Scientist: A leucine sits midway along a strand at this site on a putative nickel-responsive regulator from Thermoprotei. The target sequence is MSARFSVSFPKHLLEELEKISRSEGISRSSLLQRAAEMYIVNTKWISSEGKVAGAIAIHYNHDVHGLEEKITDIQHEFMDVIISALHIHLTEKNCMLIIAVKGDAERIKHLMTSISKLHGIKTSSFCSISSDID

The starting minibinder, 64 residues long, is GEYLEVVVESRDEELAERVRRLIRRLREQGINDLLELAAAIVRALIAELPAGSRVEITITRRRN

The two are predicted to dock like this:
Amino acid sequence: MSARFSVSFPKHLLEELEKISRSEGISRSSLLQRAAEMYIVNTKWISSEGKVAGAIAIHYNHDVHGLEEKITDIQHEFMDVIISALHIHLTEKNCMLIIAVKGDAERIKHLMTSISKLHGIKTSSFCSISSDID
Amino acid sequence: GEYLEVVVESRDEELAERVRRLIRRLREQGINDLLELAAAIVRALIAELPAGSRVEITITRRRN
């Protein structure tokens, strides 16, 4: 059973959605349903408990003043769950940081939210590799 | 041509060398795409290293 509702979008955002709808050949309704499903899947990780292992992927602008120093400071605070950090230079201005993590889910969530709220972070996500790490 | 430069840094040089060998093995297996290599490294590090390791890895696409 489906339900209907209305939403208000900034004009620019709606225009981008329409471009994607046309290029991928999917209806606006289907596109929004897929986006909502992706968001729900990502947020289910938030309810995880116990030990997890995985990677935090962070996309950011290389040119934002002081951002890399702030990210480094946060990583030092969370060394108990960080295995390693991979720095990938995608373009002159776009960098990706992949943080390999293993440990308590609540600590890893706190690490992720601490970085995600910094000015200059474009996107952040977590990919779980295994929840059974002994 | 284009290639991937991989730099590994750690205060623990023995650990850095271990990671360099791991990455070398991955590249010898034919894993040469940037994102494919990064994913393979992450998977291997999670399998082989504990949290608290202090290893930084930088991957840069370079041209000759």
């Amino acid at each position: 059973m489906s339900a209907r509702f209305s939403v208000s979008f900034p004009k620019h955002l709606l225009e981008e959605l329409e471009k994607i709808s046309r290029s991928e050949g999917i209806s606006r309704s289907s596109l929004l349903q897929r986006a909502a499903e992706m968001y729900i899947v990502n947020t289910k990780w938030i309810s995880s408990e116990g030990k997890v292992a995985g990677a935090i992927a962070i996309h950011y602008n290389h040119d934002v003043h002081g951002l890399e120093e702030k990210i480094t400071d946060i990583q030092h605070e969370f060394m108990d769950v960080i295995i390693s950090a991979l720095h990938i230079h995608l373009t002159e201005k776009n960098c990706m940081l992949i943080i390999a993590v293993k440990g308590d889910a609540e600590r890893i969530k706190h690490l992720m939210t601490s970085i995600s709220k910094l000015h200059g972070i474009k996107t952040s996500s977590f990919c779980s590799i295994s929840s059974d790490i002994d | 041509g284009e290639y991937l430069e991989v730099v590994v840094e750690s205060r623990d040089e023995e650990l850095a060398e271990r990671v360099r060998r791991l990455i070398r093995r991955l590249r010898e297996q034919g894993i040469n795409d940037l994102l494919e290599l990064a994913a393979a490294i992450v998977r291997a590090l999670i399998a082989e290293l504990p949290a608290g390791s202090r290893v930084e890895i930088t991957i840069t696409r370079r041209r000759n």

How do they meet?

Colleague: The binder's second helix covers that leucine, target L86, while its second strand pairs with target A85, H87 and H89. All structures and binding effects here are predictions, so experiments might show otherwise.

Scientist: Is the binder worse with the mutations I41K and E56A?

Colleague: Yes, it is predicted to bind far worse, so the starting design stays. Originally, I41 in the helix rests on target L86, and E56 in the strand hydrogen-bonds to target H87. With the mutations, no reliable binding pose emerges. Burying a charge beside leucine could be costly, but either mutation may contribute.

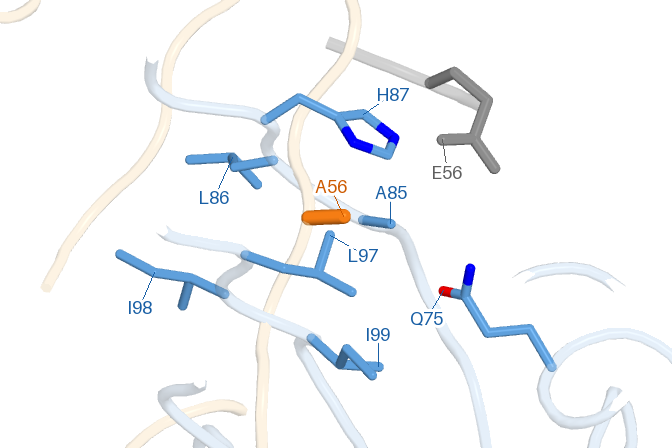
E56A laid onto the earlier design's pose, with the old side chain gray, the new one orange, and target residues including A85, L86 and H87 blue. The close-ups each come from a single predicted structure, whose polar contacts are dashed; the description keeps to bonds found in a majority of the models.

Scientist: What effect does A51G have on binding?

Colleague: None, as modelled, so it is not adopted. In the loop between helix and strand, glycine gives up alanine's packing against target V81, while binder S53, R54 and V55 gain contacts with target I83, perhaps compensating.

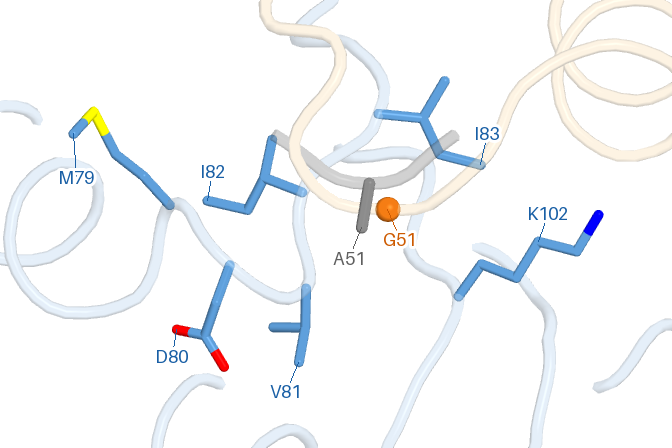
A51G beside target V81, I82 and I83.

Scientist: Does I46M with S53P count as a gain in binding?

Colleague: No, the predicted loss is large, and both are dropped. I46 in the helix nestles against target G54, I83 and I129, while S53 only grazes target I82 and I83. Once mutated, the binder cannot be placed with confidence. Methionine may fit poorly, or proline may distort the loop.

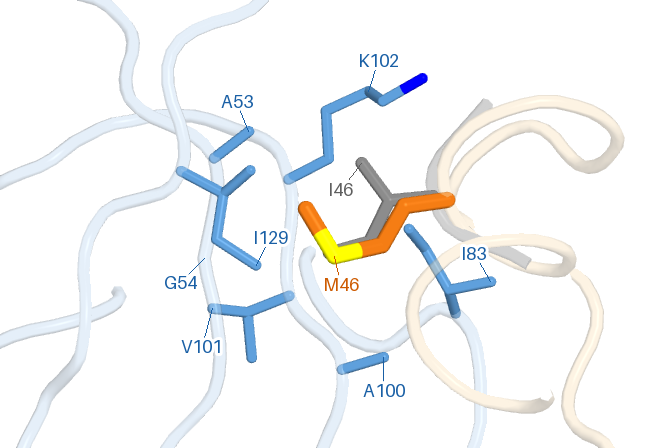
I46M among target G54, I83, K102 and I129.

Scientist: Is the binder worse after A39M?

Colleague: No, it is expected to bind better, and this becomes the working design. Alanine makes no lasting contact from this helix position, whereas methionine just reaches target A55 and I129. It may fill spare hydrophobic space, though the contact is light and binder T60 loses its packing against target H89.

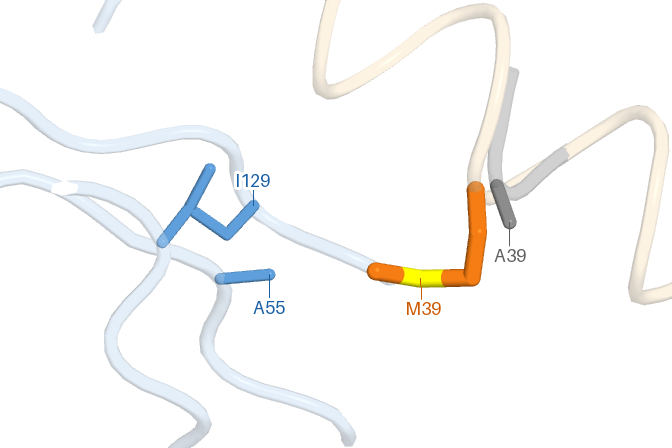
A39M with target A55 and I129.

Scientist: How would you sum up L34A with V42I?

Colleague: A decline in predicted binding, so neither helix mutation stays. Alanine retains little of leucine's contact with target I88, which binder A38 now meets. I42 keeps target L86 and adds I98 and A100. Those extra contacts do not rescue the pair, and the two effects cannot be separated.

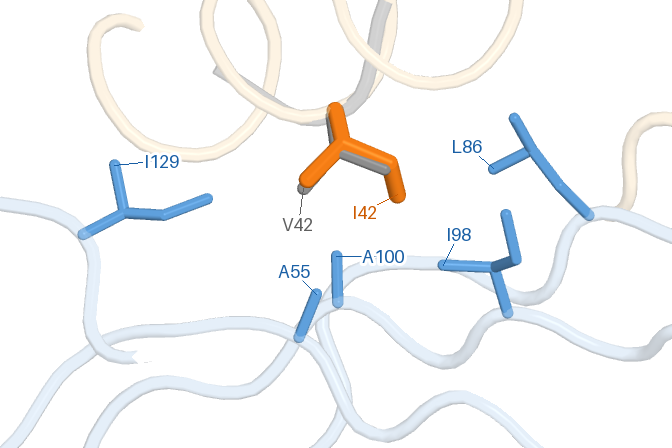
V42I facing target L86, I98 and A100.

Scientist: Should G52L with I57K be considered a gain?

Colleague: No, predicted binding falls sharply, and both are discarded. G52 makes backbone hydrogen bonds to target M79 and I82, while I57 pairs with target A85 and H87 and leans on L86. Replacing them leaves no dependable pose. The loop may need glycine's flexibility, or lysine may be unwelcome on that hydrophobic surface.

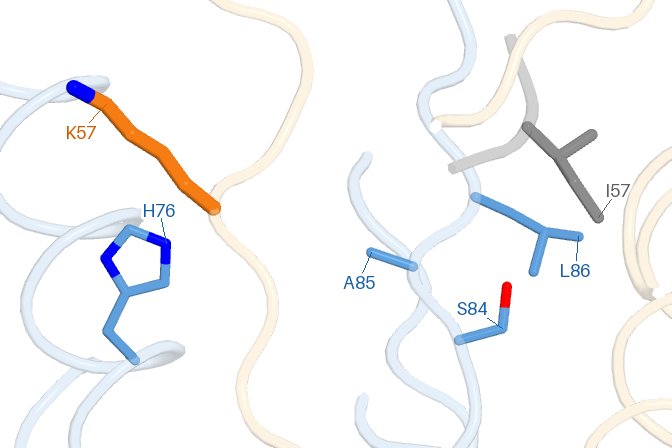
I57K laid onto the earlier design's pose, near target H76, S84, A85 and L86.

Scientist: Does L35V make a worse binder than the working design?

Colleague: Yes, it binds worse in the prediction, and leucine stays. L35 brushes target M96, while the shorter valine has no stable contact. So faint a contact explains little.

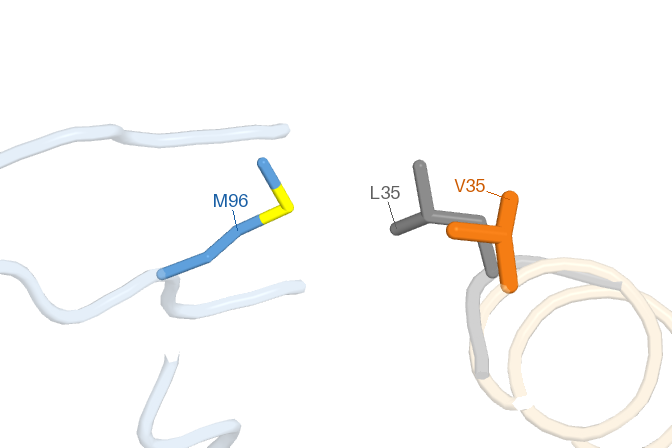
L35V near target M96.

Scientist: What is your a verdict on L34P?

Colleague: Improvement, as computed, so it joins A39M in the working design. Proline lies against target L90 instead of I88. Binder A38 takes up target I88, M39 settles onto target A55, and V42 gains target A100. Proline is often tolerated near the start of a helix, and here it may help the helix seat more closely.

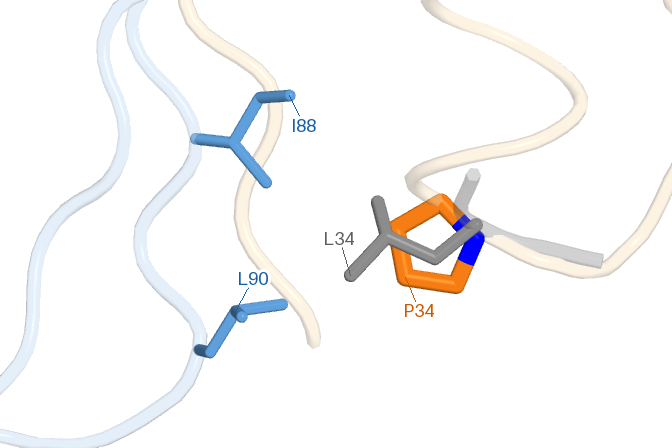
L34P beside target I88 and L90.

Scientist: Is I41L with R54K a gain in binding?

Colleague: No, it is modelled as a loss, and neither is kept. Position 41 still covers target L86, and loop position 54 still meets target M79, but binder M39 loses its packing against target A55. Even conservative swaps may shift the fit, though which one matters is unclear.

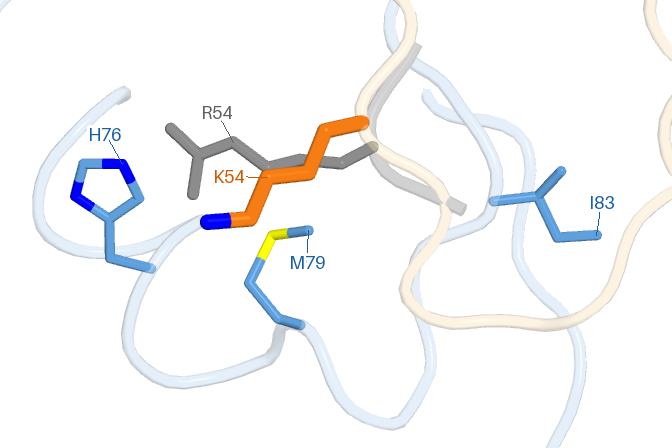
R54K with target H76, M79 and I83.

Scientist: Is binding worse after A38M?

Colleague: Yes, far worse by prediction, so alanine remains. Methionine keeps target I88 and adds I98, but further along the helix, binder M39, V42 and R43 lose their hold on target A55, A100 and I129, respectively. The longer side chain probably props the helix away from the target.

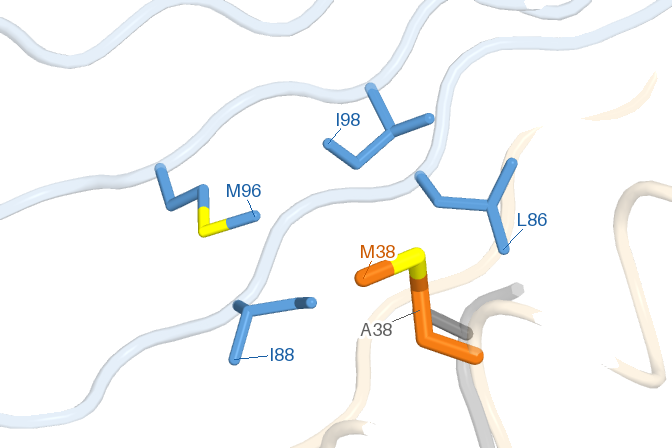
A38M among target L86, I88, M96 and I98.

Scientist: How would you describe A38V with T60L?

Colleague: Decline, as predicted, and both are set aside. V38 still meets target I88, and L60 in the strand lies against target H89, as threonine does. Yet binder M39 and V42 again slip off target A55 and A100. That suggests crowding at position 38, although T60L could contribute.

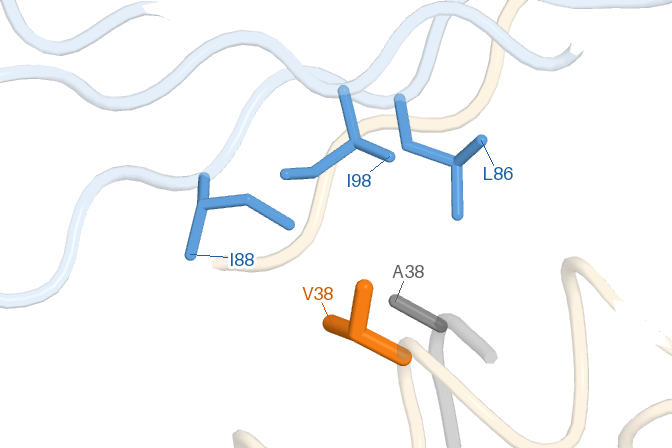
A38V facing target L86, I88 and I98.

Scientist: Does V42A with R54F count as a gain?

Colleague: Yes, it gains predicted binding, and both enter the working design. Arginine rests on target M79, whereas phenylalanine spreads across target Q75, H76, M79 and I82, with backbone hydrogen bonds to I82 and I83. Alanine keeps little of valine's contact with target L86 and A100, but binder I46 now reaches A100. Binder L49 and E56 lose their hydrogen bonds to target K102 and H87. The ring may anchor the loop while alanine lets the helix settle, but neither can be credited alone.

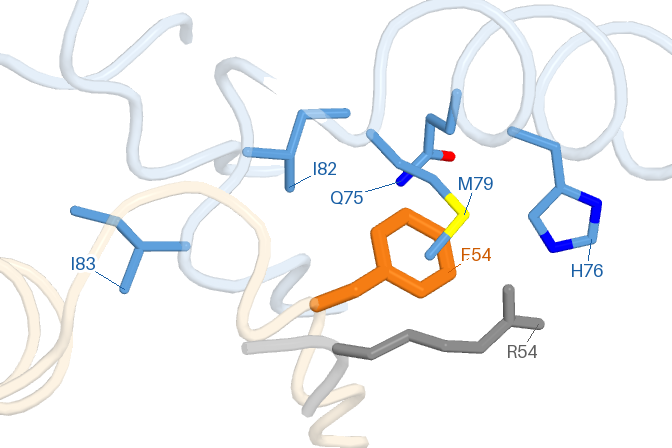
R54F with target Q75, H76, M79, I82 and I83.

Scientist: Is the design worse with L49N?

Colleague: Yes, it is expected to bind worse, so leucine stays in the loop. Asparagine gives up packing against target I83 and makes a backbone hydrogen bond to target K102. Binder A51, S53 and F54 also lose contacts. A polar side chain seems a poor replacement for hydrophobic cover here.

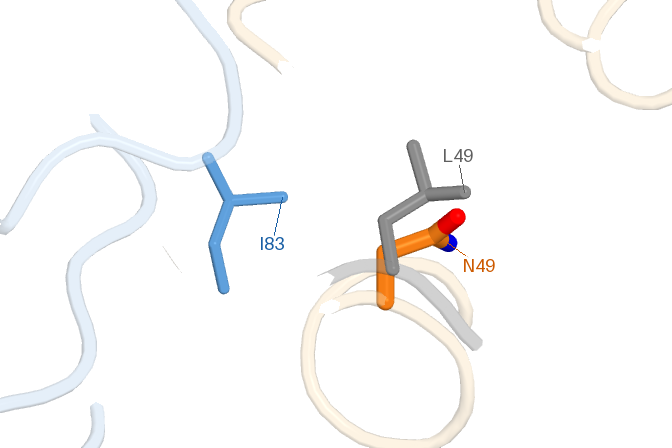
L49N beside target I83.

Scientist: What is the effect of L35V with S53T?

Colleague: None, by prediction, so the working design is unchanged. Both leucine and valine now pack against target M96, which may be why valine seems tolerated this time, although S53T could mask a cost. Position 53 trades a backbone hydrogen bond with target I82 for a bond to the backbone of I83.

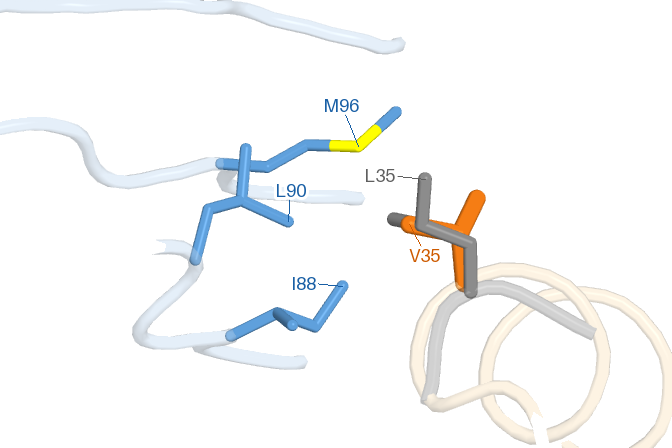
L35V near target I88, L90 and M96.

Scientist: Should A51G be considered a gain on this working design?

Colleague: No, it is computed to be neutral, and alanine stays. Glycine loses close contact with target V81 and K102, while binder L49 and G52 gain backbone hydrogen bonds to target K102 and D80. The loop appears able to adjust.

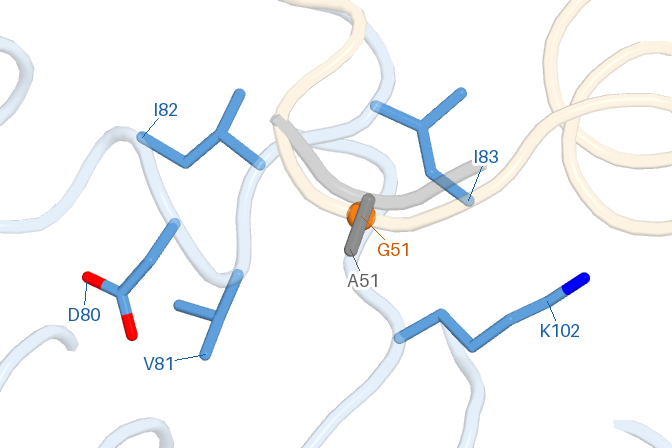
A51G beside target D80, V81 and K102.

Scientist: Do A38I and E56D make the binder worse?

Colleague: Yes, predicted binding is far worse, and both are rejected. Isoleucine keeps target I88 and adds L86 and I98, but binder M39 loses target I98, and the loop loses contacts at A51 and S53. Position 56 only skims target A85 and H87 either way. Bulk at 38 is the likelier cause, given A38M, though E56D is not tested alone.

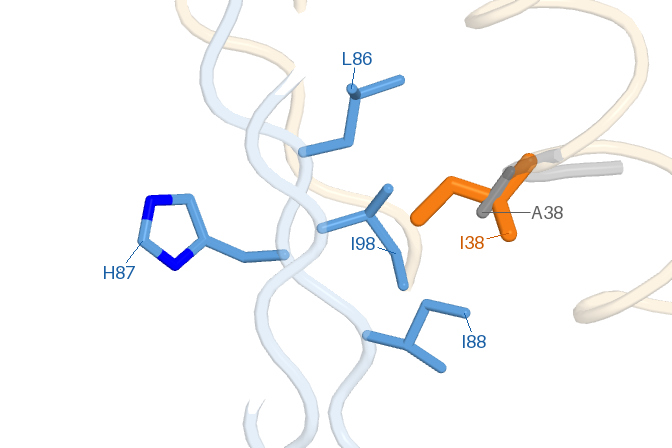
A38I among target L86, H87, I88 and I98.

Scientist: How would you sum up N32D with A51G?

Colleague: No real change in modelled binding, so neither is adopted. Loop position 32 has no lasting contact as either residue. Glycine again loosens contact with target V81 and K102 as neighbouring backbone bonds form. Binder R43 also loses target I129, without an evident net cost.

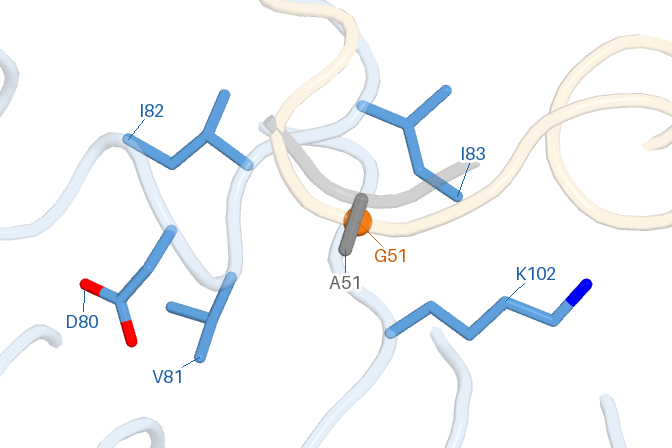
A51G with target D80, V81, I83 and K102.

Scientist: Which design is best overall?

Colleague: The one carrying L34P, A39M, V42A and R54F. It is predicted to bind far better than the start, with a confidently modelled interface. Its sequence is GEYLEVVVESRDEELAERVRRLIRRLREQGINDPLELAMAIARALIAELPAGSFVEITITRRRN

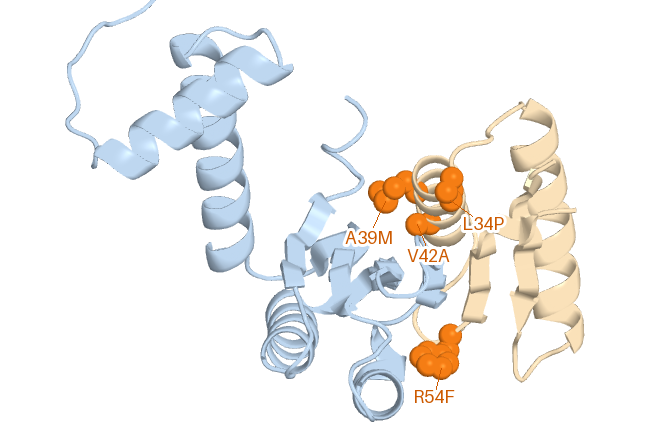
The final complex, with the target pale blue, the binder pale orange, and side chains that differ from the start as orange spheres.

Scientist: So what does this target want from a binder?

Colleague: The predictions favor a strand that pairs its backbone with the target's through binder V55, I57 and I59, beside a helix with a hydrophobic face. On that face, I41 covers target L86, M39 reaches target A55 and I98, and I46 sits among target G54, I83, A100 and I129. They favor proline at 34 and a small alanine at 38, against target I88. In the loop, they favor hydrophobic L49 on target I83 and aromatic F54 near target M79, the latter together with alanine at 42. Position 51 accepts alanine or glycine.

They argue against bulk at 38 and asparagine at 49. Lysine at 41 or 57, methionine at 46, leucine at 52 and proline at 53 also look risky, though each appears only in a pair. Extra contacts at one position seem to help little if they unseat its neighbours.